The target was a bacterial DUF433 domain-containing protein, with this sequence: MSQRRIVVHSDPEILGGTPVFVGTRVPVKALLDYLEGGHRLDDFLDDFPTVTREQAVAVLEEGIQSLVGSSARAA

The starting nanobody, numbered sequentially along its chain, was: EVQLVESGGGLVQAGESLRLSCAASGSIRGAIGAGWYRQPPGKQREGVAAILPDGFIDYAESVKGRFAISKANAKNTVYLQMNSLRPEDTAVYYCKVVGRYNSYWGQGTQVTVSS

Structure prediction before any mutation:
């Protein structure tokens, strides 16, 4: 099993290169907009059927780990 | 408060087209997203298509290439063009608008596709 996650992709033909979930045309920022708007992860996944829960969670984990890992290593 | 009213459903034969409209009672300009769901007979409601304010669109795999979602902010209306209809597309179709801290649903419109 691979732990490497390639979950975000930029393609000039998809929204001018806006980062999207791999295999979809869904902007990664849409997940942030939903959560900031007070909606649940499940609400987002129901609205965007091409995005899997694993992809959405992976984006959240990777973003958080980047901040936490950077802080932990500096200590 | 936003109220949504779907129209355009009906009975058609396989291979025909329908266009659904979802008229909102208020502005949908500030919505985080909008979309269409459907509930086939005896099954759970499922997402069909979604559209974001910046024009991004997502479709369920089963309808890609056949259905097209769009919206007209000036008319407070969301559309679903359904082409090449199949009997398995038979369902009640619901419009959804996603606002801040609330989602709004229409009452549904029946689409029935006979073979």
């Amino acid at each position: 099993m691979s732990q490497r996650r390639i979950v975000v992709h930029s393609d000039p033909e998809i929204l001018g290169g806006t980062p999207v979930f791999v295999g979809t045309r869904v902007p990664v920022k849409a997940l942030l907009d939903y959560l900031e708007g007070g909606h649940r992860l499940d609400d987002f996944l129901d609205d965007f059927p091409t995005v899997t829960r694993e992809q959405a969670v992976a984006v959240l984990e990777e973003g958080i780990q980047s901040l936490v890992g950077s802080s932990a290593r500096a200590a | 408060e936003v109220q949504l009213v779907e129209s355009g459903g009906g009975l058609v034969q396989a291979g025909e087209s329908l266009r659904l409209s979802c008229a909102a009672s208020g502005s949908i300009r500030g919505a985080i997203g909008a979309g269409w769901y459907r509930q086939p007979p005896g099954k759970q409601r499922e997402g069909v298509a979604a559209i974001l304010p910046d024009g991004f669109i997502d479709y369920a795999e089963s309808v890609k290439g056949r259905f097209a979602i769009s919206k007209a902010n000036a008319k407070n209306t969301v559309y679903l063009q359904m082409n090449s209809l199949r009997p398995e597309d038979t369902a009640v179709y619901y419009c959804k608008v996603v606002g801040r801290y609330n989602s709004y649903w229409g009452q549904g419109t029946q689409v029935t596709v006979s073979s």

All structures and effects described here came from computation, and none was measured in an experiment.

## Positions 98 and 103

The first variant changed the binder's CDR3 from V to A at position 98 and from S to L at position 103, and was predicted to destabilize the complex. In the starting design, V98 rested against the target's Y34 and H39, while S103 only grazed H39. The variant could not be placed reliably on the target. Shortening V98 may have removed useful packing, but its effect could not be separated from that of the leucine. The starting design remained the running best.

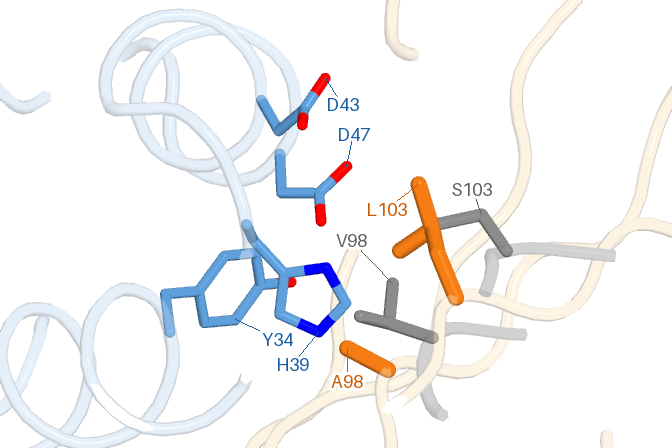
V to A at position 98 and S to L at position 103, with old side chains in gray, new ones in orange, and target residues Y34, H39, D43 and D47 in blue. Dashes in these pictures mark polar contacts in a single prediction; the text goes by what most predictions agree on, which may be fewer bonds.

## Position 59

Mutating Y to F at position 59, in CDR2, left predicted stability about the same. Either ring made only glancing contact with the target's P49 and T50, suggesting that the tyrosine hydroxyl contributed little. The binder's neighboring A60 lost its packing against P49 at no evident cost. The mutation was not kept.

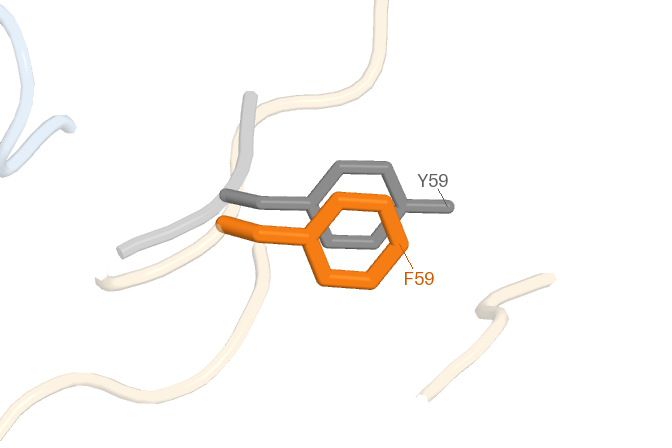
Y to F at position 59, with no target residue near enough to be drawn.

## Position 33

In CDR1, G to A at position 33 was predicted to stabilize the complex. Glycine had hardly reached the target's Y34, whereas the alanine methyl group packed against it, plausibly filling a small gap beside the aromatic side chain. Elsewhere, the binder's R100 gained a hydrogen bond to the backbone of target E36. This variant became the running best.

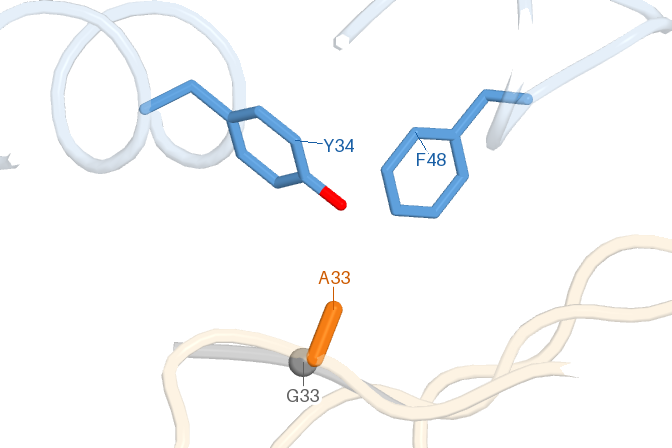
G to A at position 33, beside target residues Y34 and F48.

## Leucine at position 96

Changing K to L at position 96, in CDR3, was predicted to destabilize the complex severely. The lysine had packed against the target's D47 and formed a salt bridge with it. No dependable binding arrangement emerged for the variant. Leucine has no charge to offer an aspartate, so losing the salt bridge was a likely cause, and K96 stayed.

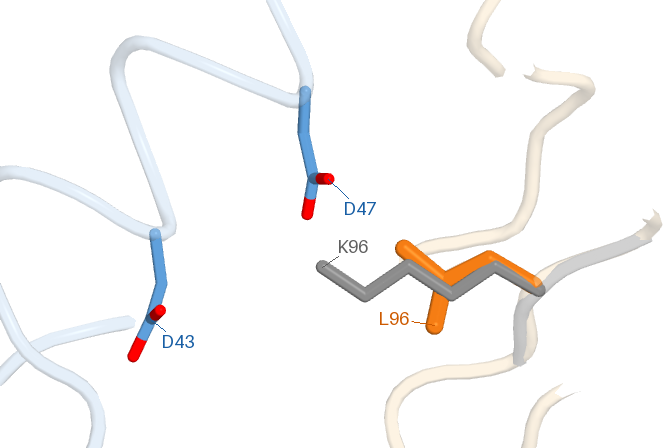
K to L at position 96, overlaid on the earlier design's pose, with target residues D43 and D47.

## Positions 56 and 100

Together, F to V at position 56 in CDR2 and R to V at position 100 in CDR3 were predicted to stabilize the complex. V56 packed against the target's L15 and P27 as the phenylalanine had, so this nonpolar patch apparently did not need a ring. V100 gave up the hydrogen bond to the backbone of target E36 and only brushed G37. These contacts did not explain the gain, and neither mutation was tried alone. Both entered the running best.

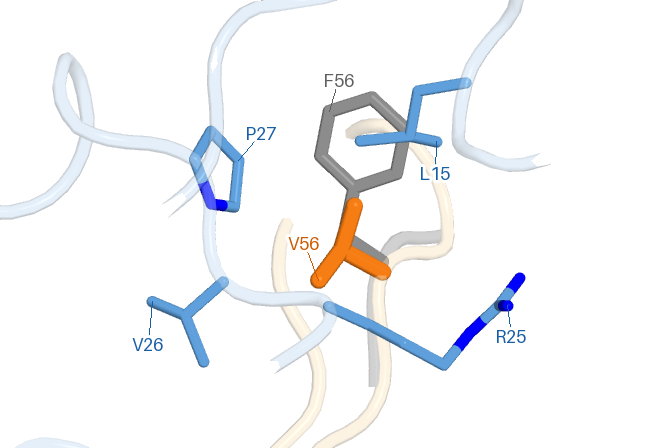
F to V at position 56, with target residues L15, R25, V26 and P27.

## Arginine at position 96

The mutation of K to R at position 96 was predicted to destabilize the complex. Like lysine, arginine packed against target D47 and formed a salt bridge with it, so the contacts alone gave no reason for the loss. Its broader, flatter charged group may have fitted the site less comfortably. The running best kept its lysine.

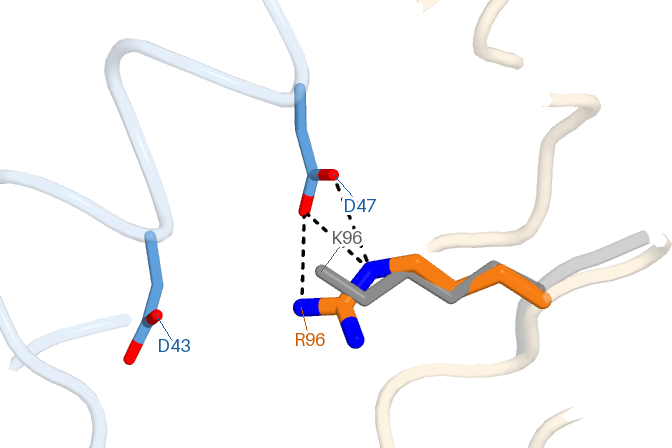
K to R at position 96, near target residues D43 and D47.

## Positions 31 and 99

A variant carrying A to V at position 31 in CDR1 and G to A at position 99 in CDR3 was predicted to stabilize the complex. Neither residue at position 31 touched the target consistently, and position 99 kept its backbone hydrogen bond to target H39. The binder's L52 even lost its packing against target A30.

With no new contact to account for the gain, one possibility was an effect on loop shape, since alanine restricts the backbone more than glycine does. Either mutation could have been responsible, and both were carried forward.

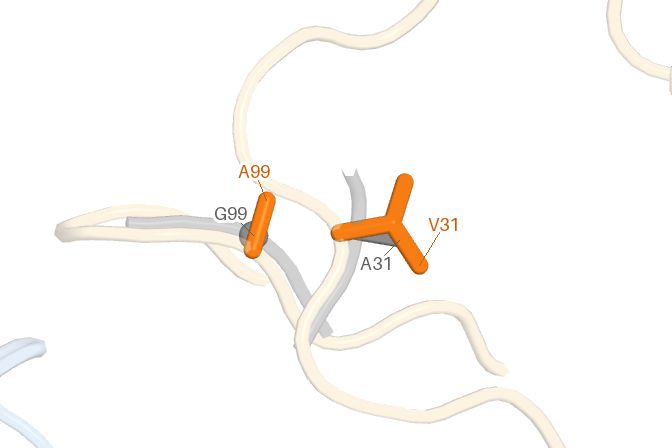
A to V at position 31 and G to A at position 99, with no target residue within drawing range.

## Tyrosine at position 96

With K to Y at position 96, the complex was predicted to be destabilized. Tyrosine still lay against the target's D47, but its neutral side chain could not form the salt bridge. Simply occupying the space beside the aspartate seemed insufficient, and the variant was set aside.

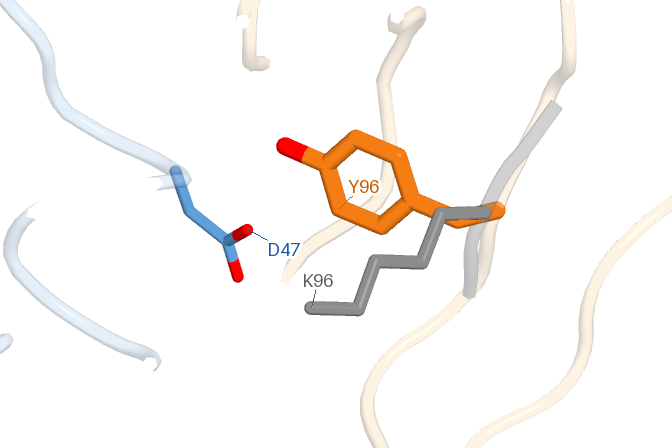
K to Y at position 96, next to target residue D47.

## Leucine at position 33

Going from A to L at position 33 was predicted to destabilize the complex greatly. Alanine had packed only against the target's Y34, while leucine also reached D47 and F48. At the same time, the binder's A50 lost its contact with F48. The larger side chain probably crowded a space suited to a methyl group, a reminder that touching more residues need not mean fitting better. A33 was retained.

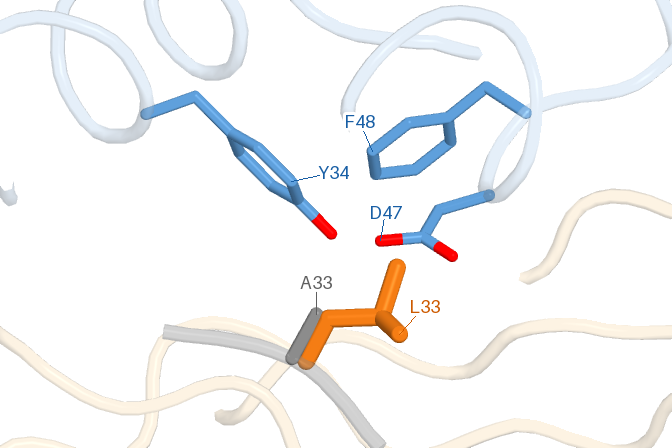
A to L at position 33, among target residues Y34, D47 and F48.

## Positions 52 and 100

Pairing L to I at position 52 in CDR2 with V to L at position 100 made little difference to predicted stability. I52 kept the leucine's contact with target P27 but lost F48, and L100 skimmed target G37 just as valine had.

Nearby, the binder's I57 picked up packing against the target's V26, P27 and F48. Meanwhile, binder V56 came away from L15 and P27, and the framework residue Y37 stopped packing against target D46. The gains and losses may have canceled out, and the running best was unchanged.

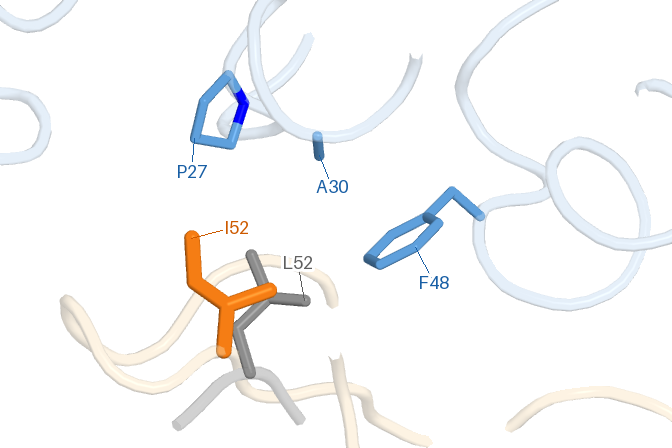
L to I at position 52, with target residues P27, A30 and F48.

## Positions 96 and 98

The combination of K to Y at position 96 and V to N at position 98 was predicted to destabilize the complex sharply. The running best had a salt bridge from K96 to target D47 and packing from V98 against target Y34 and H39, whereas the variant yielded no trustworthy model of binding. Y96 alone had been less damaging in the same background, which suggested that polar asparagine was a poor substitute for valine against those rings. Neither mutation was kept.

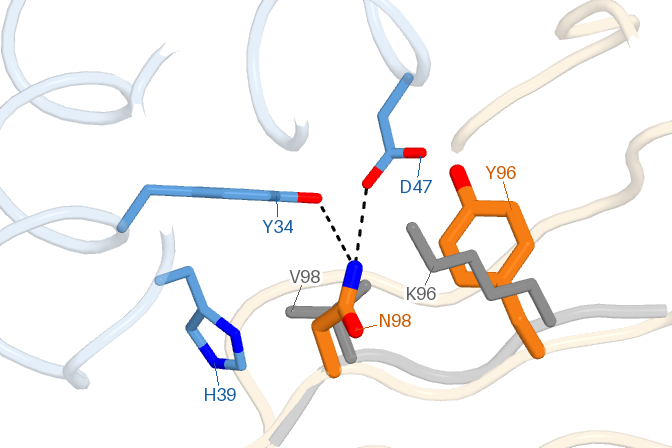
K to Y at position 96 and V to N at position 98, with target residues Y34, H39 and D47.

## Positions 52 and 103

Introducing L to F at position 52 and S to Y at position 103 was predicted to destabilize the complex strongly. L52 had nestled against the target's P27 and F48, and S103 had lain at the fringe of target H39. The variant's placement was too uncertain to reveal new contacts. Either ring might have been too bulky for its site, and both were dropped.

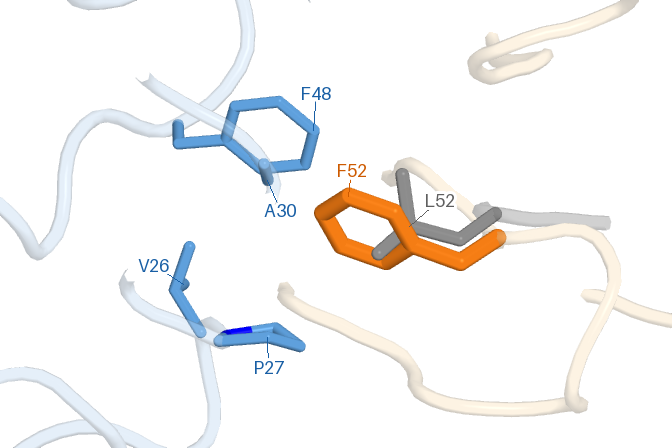
L to F at position 52, with target residues V26, P27, A30 and F48.

## Positions 101 and 103

Within CDR3, Y to G at position 101 plus S to I at position 103 was predicted to destabilize the complex. Glycine preserved the backbone-to-backbone hydrogen bond with target G37, but the tyrosine's packing against G37 and G38 disappeared. I103 now packed against target H39, and binder V100 against G37.

Glycines leave a target's backbone exposed for a ring to lie on, and losing that fit may have outweighed the new contacts, although the mutations were not tested separately. The running best stood.

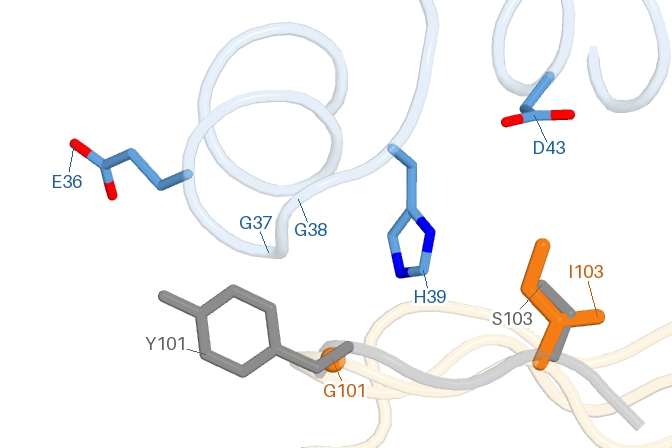
Y to G at position 101 and S to I at position 103, with target residues E36, G37, G38, H39 and D43.

## Positions 50 and 59

Two CDR2 mutations, A to I at position 50 and Y to F at position 59, were predicted to leave the complex about as stable as before. I50 kept the alanine's contact with target F48 and added D47, while the binder's Y37 lost its packing against D47, perhaps an even trade. Position 59 again stayed at the margin of target P49 and T50. The pair was not adopted.

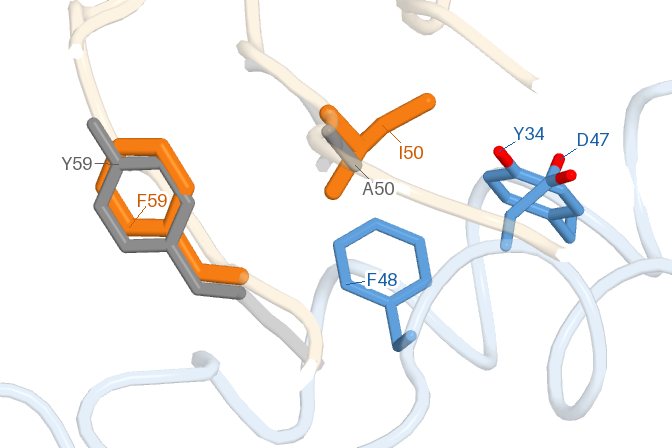
A to I at position 50 and Y to F at position 59, with target residues Y34, D47 and F48.

## Leucine at position 96, revisited

Applied to the updated running best, K to L at position 96 was again predicted to destabilize the complex severely. The mutation removed the charged partner of target D47, and once more no convincing bound structure emerged. The mutations gained in the meantime had apparently not made the lysine dispensable, so it remained.

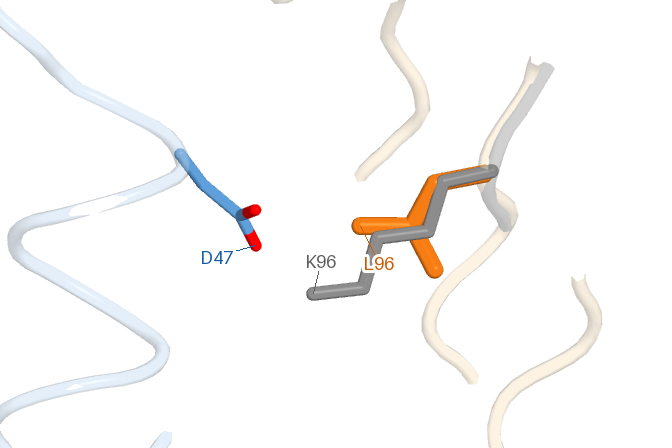
K to L at position 96, superimposed on the earlier design's pose, with target residue D47.

## Position 57

A change from I to T at position 57, in CDR2, was predicted to stabilize the complex. Neither side chain made lasting contact with the target, but the binder's L52 regained its packing against target A30. The benefit may therefore have been indirect, with the smaller, more polar threonine letting the loop settle differently. This variant became the running best.

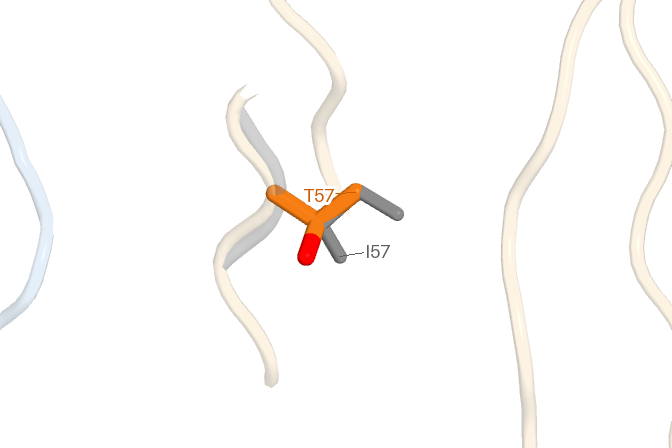
I to T at position 57, with no target residue close enough to appear.

## Positions 58 and 100

Combining D to I at position 58 in CDR2 with V to A at position 100 was predicted to destabilize the complex by a wide margin. D58 had packed against the target's V26, F48 and T50, and had hydrogen bonded to both the backbone and the side chain of T50. V100 had scarcely met target G37.

The variant could not be positioned with confidence. Because an isoleucine side chain cannot form hydrogen bonds, position 58 was the likelier cause, though it was never changed alone. Both mutations were discarded.

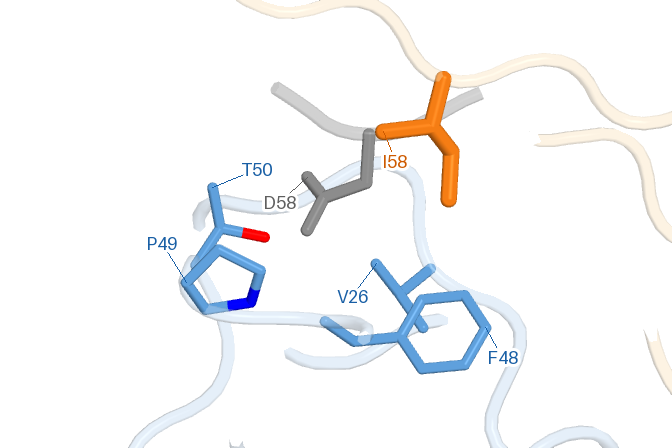
D to I at position 58, with target residues V26, F48, P49 and T50.

## The overall best design

The best design had this sequence: EVQLVESGGGLVQAGESLRLSCAASGSIRGVIAAGWYRQPPGKQREGVAAILPDGVTDYAESVKGRFAISKANAKNTVYLQMNSLRPEDTAVYYCKVVAVYNSYWGQGTQVTVSS

It carried A to V at position 31, G to A at position 33, F to V at position 56, I to T at position 57, G to A at position 99 and R to V at position 100. Together, these mutations were predicted to stabilize the complex greatly relative to the start, although confidence in the modelled interface was only moderate.

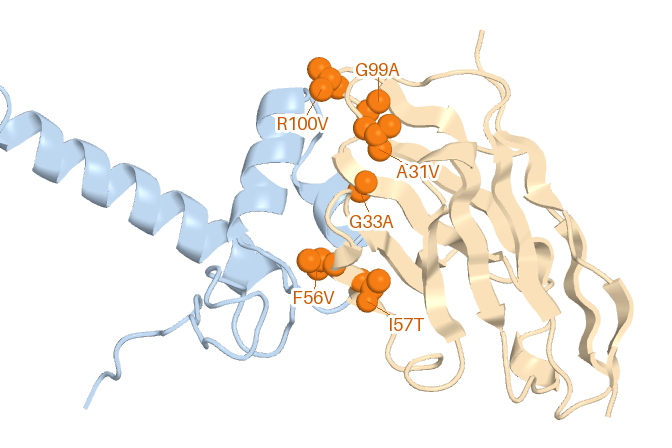
The whole final complex, with the target in pale blue, the binder in pale orange, and side chains that differ from the start as orange spheres.

## What the predictions favored

The clearest preference was for lysine at binder position 96, forming a salt bridge with target D47. Other polar contacts came from binder D58 to target T50, and from the framework's Y37, which was never mutated, to target D46 and D47. Backbone hydrogen bonds joined binder positions 99 and 101 to target H39 and G37, respectively.

Around these, the predictions favored modest nonpolar side chains. Alanine at position 33 suited target Y34 better than glycine or leucine did. On the less certain evidence of paired mutations, the binder did best with V98 against the target's Y34 and H39, L52 against its P27, A30 and F48, and V56 against its L15 and P27, along with the aromatic Y101 over its G37 and G38. Threonine was favored at position 57 despite making no steady contact itself.

By these predictions, a binder for this target should avoid replacing K96, even with arginine, and avoid a side chain as large as leucine at position 33. More tentatively, it should keep the hydrogen bonds of D58 and the packing of V98 and Y101, and avoid adding rings at positions 52 and 103 together.